Target, an AraC-type arabinose-binding/dimerisation domain-containing protein from Paenibacillaceae: MKLFNLESHLHEKDKYMAPLTAFEKTKVVQIQLTAGNGIPDHMANADLLIVVQKGIVVFEVAGERVELTPSQMLYMEPKEQHSLQAVDDVELLLIRVER

Starting design, a minibinder of 93 residues: GREPTEEEVEEFKEKIRNSKTDEELMNIAMEVYRRFPGEEGGKEPKVSAKELFRRIKKFGAKDREEIKEFLEMTLEDSINTFSWFLSEAMKMQ

This is the structural model for those sequences.
Amino acid sequence: MKLFNLESHLHEKDKYMAPLTAFEKTKVVQIQLTAGNGIPDHMANADLLIVVQKGIVVFEVAGERVELTPSQMLYMEPKEQHSLQAVDDVELLLIRVER
Amino acid sequence: GREPTEEEVEEFKEKIRNSKTDEELMNIAMEVYRRFPGEEGGKEPKVSAKELFRRIKKFGAKDREEIKEFLEMTLEDSINTFSWFLSEAMKMQ
């Protein structure tokens, strides 16, 4: 069993991105962005689940805008182009599963 | 710039996995960044291998093994993802 403490780094950094854990074909990444910051268009060669811990982030997936909150989870298929931009300070988990 | 082939991606991932020093790992990453431009790369990195390692750690990774994992992951995803990650890391003065 491993317990992970999900701490905010945004008091020191505008952007934080680090691996949290990995097992089998799964990698979990912590991503934290201050308001207005984002990640430009890219894709993953894996299934992606996005869980927001705190804040609000807007994803653009194949031209469709989705506002993601802590009460929602976003799924994207491999190679779906996407970008994201923090509406307010956002802390999220990216769960990446290789096929 | 062109996209790397699947074979080139696997070759670089293996080099990353098998690297034995911080500097060796950074030299591999800088080679990919220089060789496959994407939107961000295709130019000479303006930092030394030692400085790049320090800046990637400042971005969030704790040690060489986490950096290897992240570099392999981003390279598998796309050259744009890889080059964006390195470009952002280089800004972490």

The site combined target strand residues, including K15 to P19, K27, V29, I39 and R96, with the loop from P40 to N45. Binder helix 3 laid F59 against target K15 and M17, while helix 4 covered the strands with F70 and M73 and reached target N45 with E76 and D77. Helix 5 set T81 and W84 along the target loop and E88 beside target K15.

All structures and binding outcomes here were computed, and none was measured. Each candidate was made from the best design so far, called the template, and compared with it. Mutations always refer to the binder.

T21S removed a methyl group from a loop threonine that had no consistent contact with the target. The mutation was predicted to be neutral and was not kept. Serine made no lasting contact either, which probably explains the lack of effect.

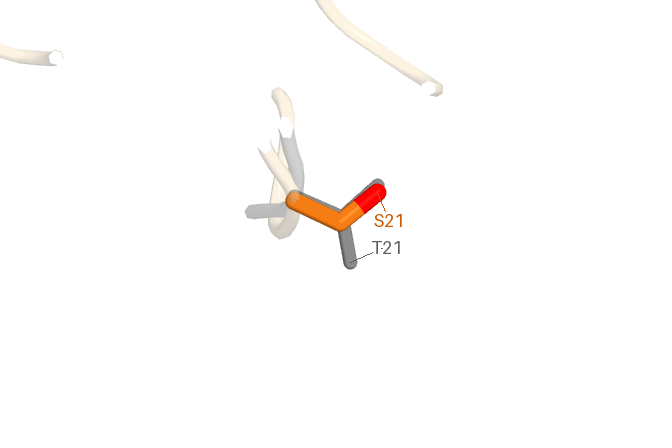
T21S, with the old side chain in gray and the new one in orange; target residues, otherwise blue, are too distant to appear. In every panel, a dashed line is a polar contact in that particular model; the text counts only contacts that most of the models share.

S78V replaced a small polar loop residue that rested against target M43. The candidate ranked worse than the template and could not be placed reliably on the target. A branched, nonpolar side chain may have suited this loop poorly, though there were no dependable contacts to confirm that.

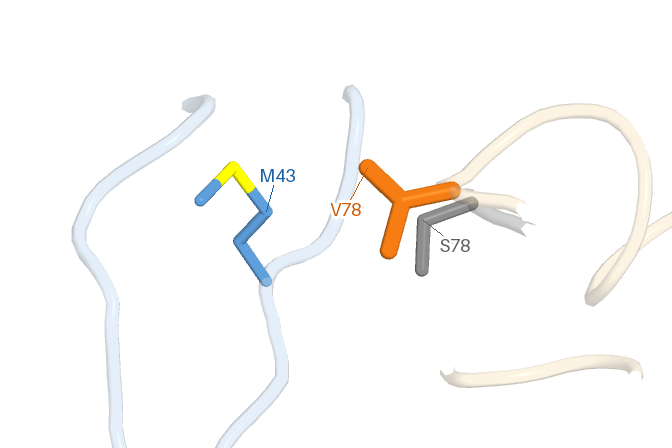
S78V beside target M43.

E40Y put an aromatic ring on a binder loop where glutamate had made no steady contact. Predicted affinity rose sharply, and this candidate became the template. The tyrosine lay against target P40 and hydrogen-bonded to the backbone of target D41. Aromatic rings pack well against proline, so the gain probably came from giving an idle position both a packing partner and a polar one.

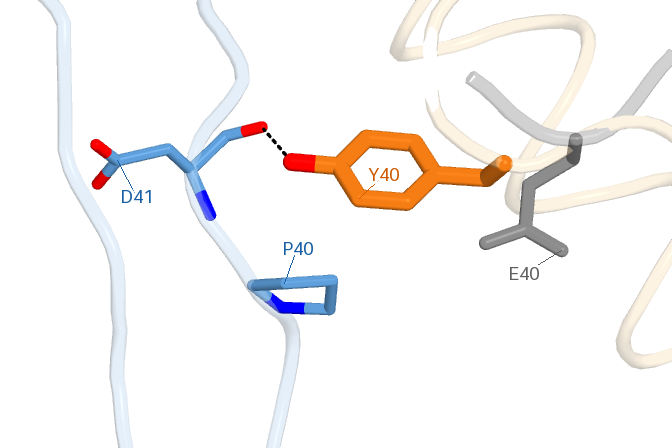
E40Y with target P40 and D41.

S83N changed a helix 5 serine that did not engage the target. The candidate scored far below the template. Asparagine did not engage it either, so the contacts did not explain the loss. One possibility is that asparagine, often unfavorable in helices, disturbed the binder itself.

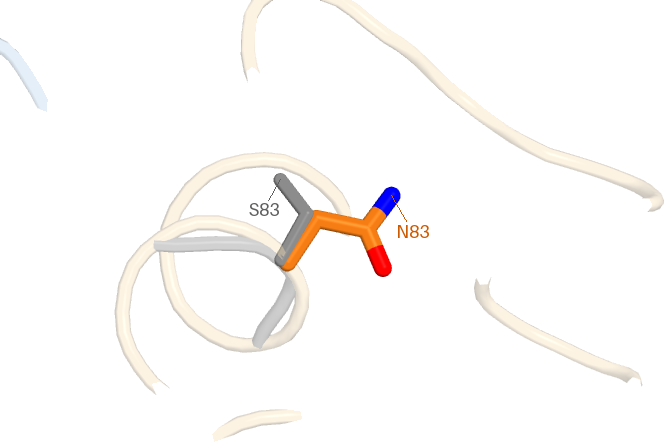
S83N, with no target residue near enough to draw.

E69N shortened and neutralized a helix 4 glutamate that, in this template, lay against target P19 and K27. Predicted affinity decreased greatly. Asparagine only grazed target K27, and binder S78 also lost its contact with target M43. The longer glutamate probably spanned the gap better, and its charge may have complemented the lysine.

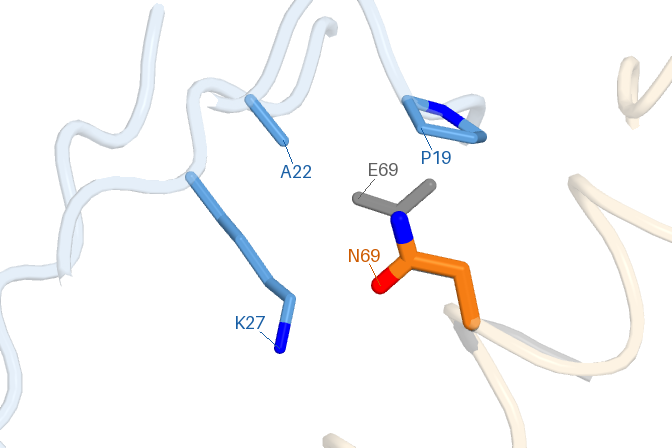
E69N near target P19, A22 and K27.

E88I exchanged the helix 5 glutamate that formed a salt bridge with target K15 for a branched hydrophobic residue. This was predicted to be strongly deleterious. No dependable binding arrangement emerged, but isoleucine cannot pair with a lysine's charge, making the missing salt bridge a likely cause.

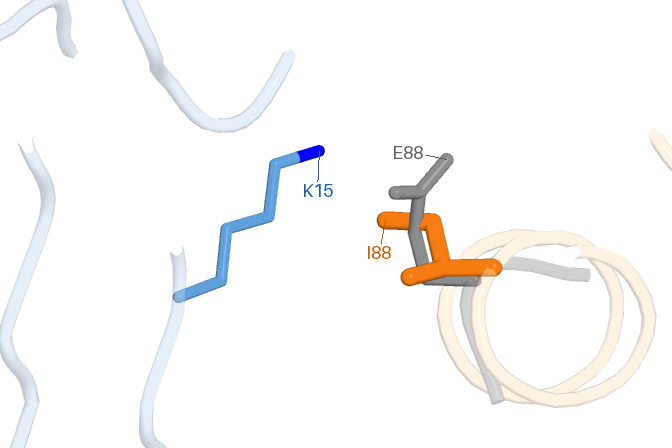
E88I and target K15, with the variant overlaid on the template's pose.

D77L altered a helix 4 aspartate that touched target A44, hydrogen-bonded to the backbone of target N45 and formed a salt bridge with target R96. The candidate ranked far worse, and its position on the target was uncertain. Leucine has a similar branching shape but can make neither polar interaction, which suggests that the carboxylate anchored this part of the helix.

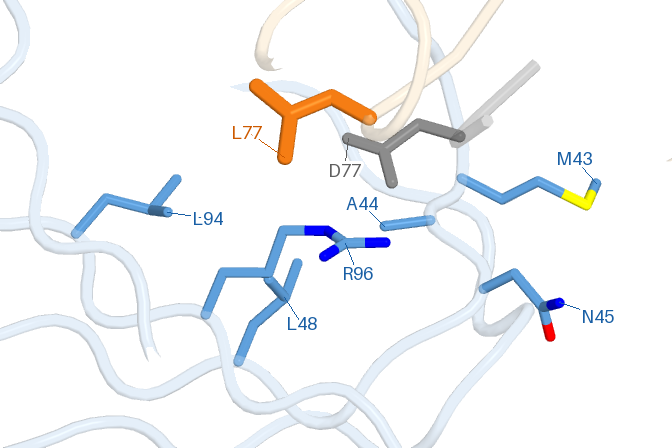
D77L among target residues including A44, N45 and R96.

E88R reversed the charge of the glutamate paired with target K15. Predicted affinity fell steeply, and the modelled complex was unreliable. Arginine would be expected to repel the lysine. Together with E88I, this suggested that the negative charge mattered here and that a long polar side chain was not enough.

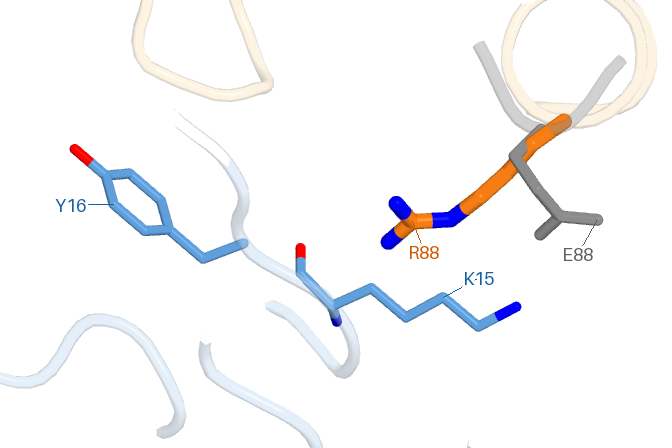
E88R with target K15 and Y16, the variant superimposed on the template's pose.

E66L and S78G were made together, at a helix 4 glutamate touching target P19 and the loop serine touching target M43. The pair scored below the template. Leucine still met target P19, but glycine made no steady contact, and binder F85 lost the contact it had made with target M17. Glycine may have loosened the loop, although the effects of the two mutations could not be separated.

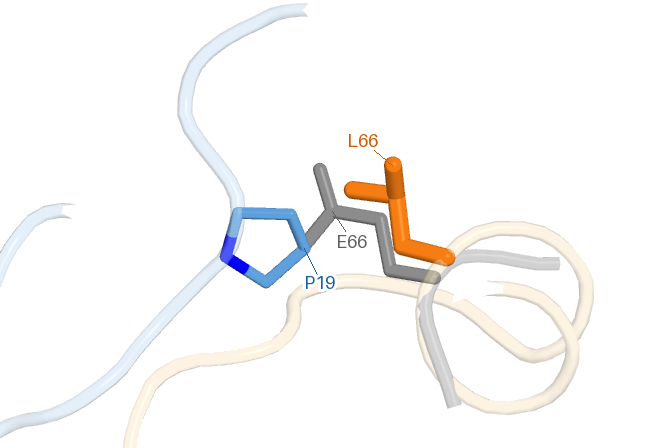
E66L against target P19.

T81H enlarged a helix 5 threonine that sat against target H42 and hydrogen-bonded to the backbone of target M43. Predicted affinity decreased. Histidine kept the H42 contact without the hydrogen bond, while binder S78 bonded to the M43 backbone and gave up its packing against that residue. The rearrangement apparently did not repay what was lost.

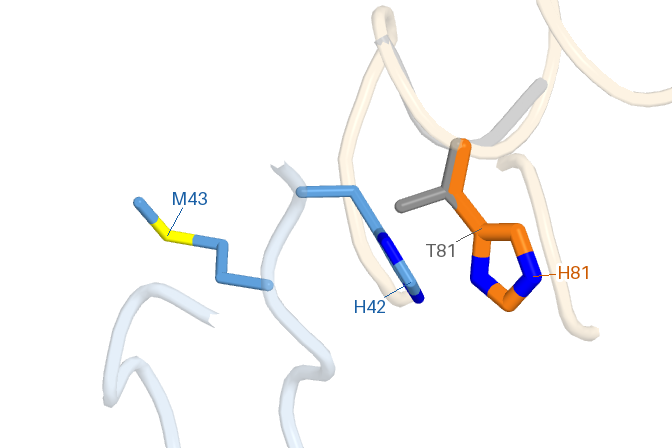
T81H with target H42 and M43.

M73F placed a ring where a helix 4 methionine had nestled among target K27, V29 and R96. The mutation was predicted to be highly deleterious, and it left the binding mode unresolved. Flexible methionine can bend between a valine and two long basic side chains, whereas the wider, rigid phenylalanine may not have fitted.

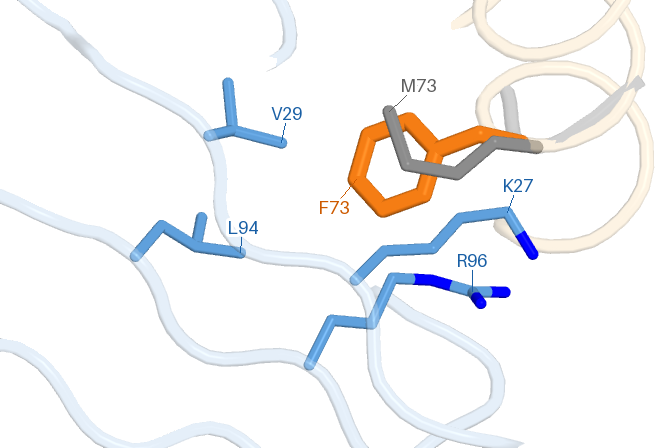
M73F overlaid on the template's pose, with target K27, V29, L94 and R96.

F70M made the opposite exchange a turn earlier in helix 4, where phenylalanine covered target M17, A18, P19 and V29. The candidate ranked better and became the template, now carrying E40Y and F70M. Methionine retained the contacts with target M17, A18 and P19, and binder F59 gained one with target Y16. A slimmer, more adaptable side chain may have let helix 3 settle better along this strand.

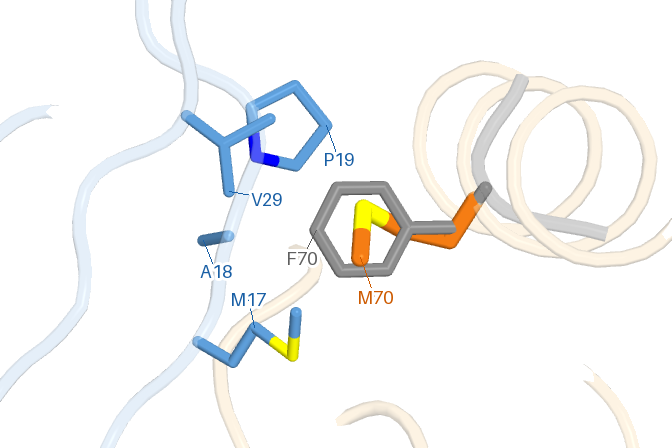
F70M facing target M17, A18, P19 and V29.

Y40W and F59L changed two aromatic residues at once. Binder Y40 had touched target P40 and bonded to the D41 backbone, while F59 had lain across target K15, Y16 and M17, sharing a backbone hydrogen bond with M17. Predicted affinity fell by a wide margin. Tryptophan kept the proline contact but lost the hydrogen bond, and leucine kept its backbone bond but packed only against target K15. Either loss, or both, could have been responsible.

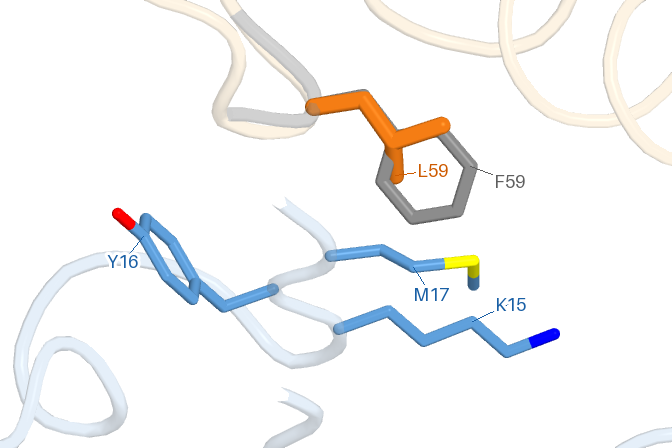
F59L alongside target K15, Y16 and M17.

S78D introduced a negative charge at the loop serine next to target M43. This candidate ranked far worse than the template. The aspartate formed a salt bridge with target R96 in place of the M43 contact. In this setting it may have drawn the loop out of position or competed with binder D77 for the arginine, so a new salt bridge was no guarantee of improvement.

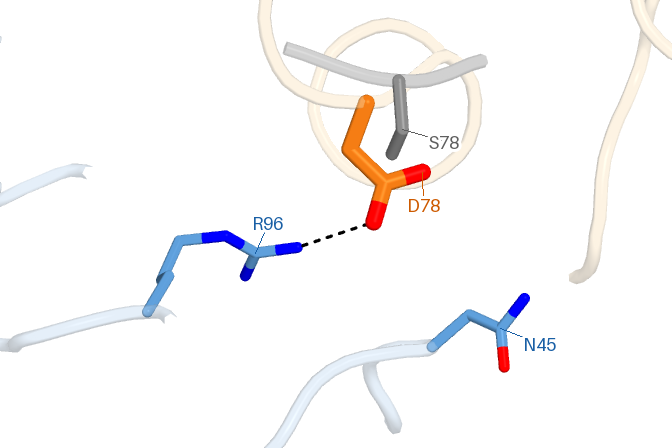
S78D with target N45 and R96, the old binder overlaid on the new pose.

A61Q and E88W combined a change at a loop alanine that only brushed target M17 and A18 with replacement of the glutamate paired with target K15. The combination was predicted to be deleterious. Glutamine bonded to the backbone of target M17 and touched P19, and tryptophan spread over target K15, M17, L33 and I39. However, the salt bridge was gone, and binder F59 no longer packed against target K15, Y16 or M17. The larger residues may have displaced better contacts than they made, though neither could be blamed alone.

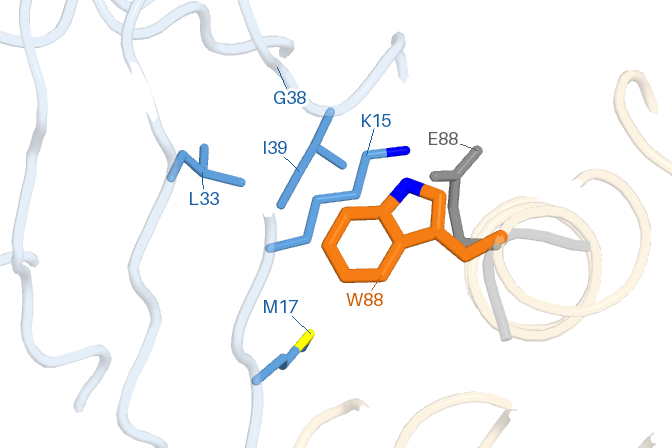
E88W among target K15, M17, L33, G38 and I39.

S78D and T81L were combined in a template where the serine touched target M43 and the threonine touched target H42 and bonded to the M43 backbone. Predicted affinity increased, and both mutations were kept. Leucine rested against target H42, while aspartate now packed against target H42 and M43 and took over the backbone hydrogen bond. Since S78D alone had ranked far worse on the same template, T81L made the difference in that context, perhaps by freeing the backbone group for the aspartate. T81L was not tried by itself.

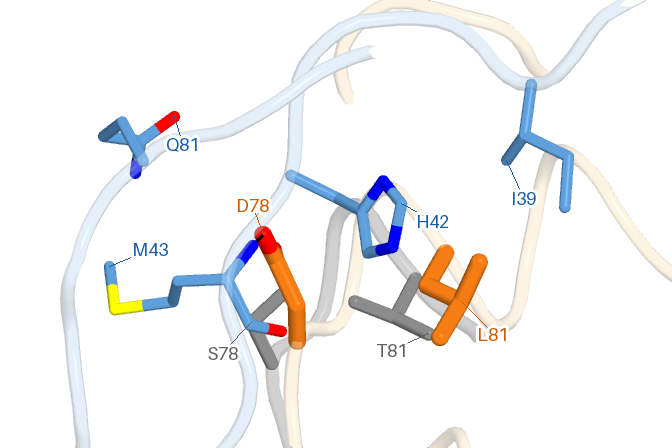
S78D and T81L with target I39, H42, M43 and Q81.

The best design overall carried E40Y, F70M, S78D and T81L, and its predicted affinity was far above that of the starting design.

Final sequence: GREPTEEEVEEFKEKIRNSKTDEELMNIAMEVYRRFPGEYGGKEPKVSAKELFRRIKKFGAKDREEIKEMLEMTLEDDINLFSWFLSEAMKMQ

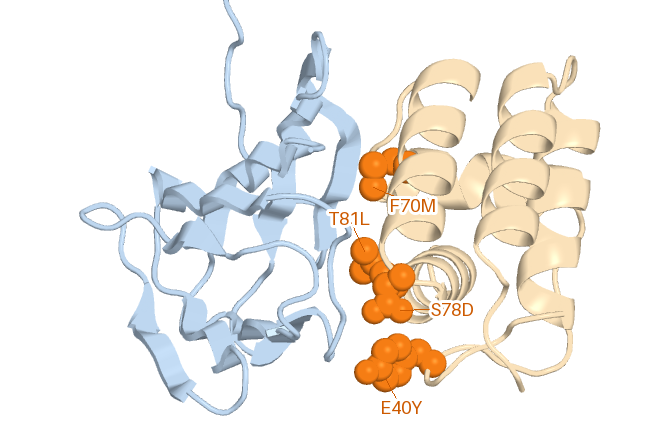
The final complex, with the target in pale blue, the binder in pale orange and the side chains changed from the start as orange spheres.

Along the target strands, the predictions favored an aromatic residue and two flexible hydrophobic ones. Binder F59 lay over target K15 to M17, M70 over target M17 to P19 (and V29 in the final model), and M73 among target K27, V29 and R96. Methionine was preferred to phenylalanine at both 70 and 73. Around this patch they favored acidic binder residues: D77 for target R96 and the N45 backbone, E88 for target K15, and glutamate over the shorter asparagine at 69.

At the target loop, the predictions favored side chains that combined packing with a hydrogen bond to the backbone. Binder Y40 did this at target P40 and D41, and D78 did so at target H42 and M43 when accompanied by binder L81. Binder K58, E76, W84 and F85 also contacted the target but were never varied, so their preferences remained unknown.

The predictions argued against removing the binder's acids at 77 and 88, placing valine at 78 or histidine at 81, and using aspartate at 78 while threonine remained at 81. With less certainty, because the mutations came in pairs, they also disfavored changes that cost Y40 its hydrogen bond or position 59 its packing along the strand.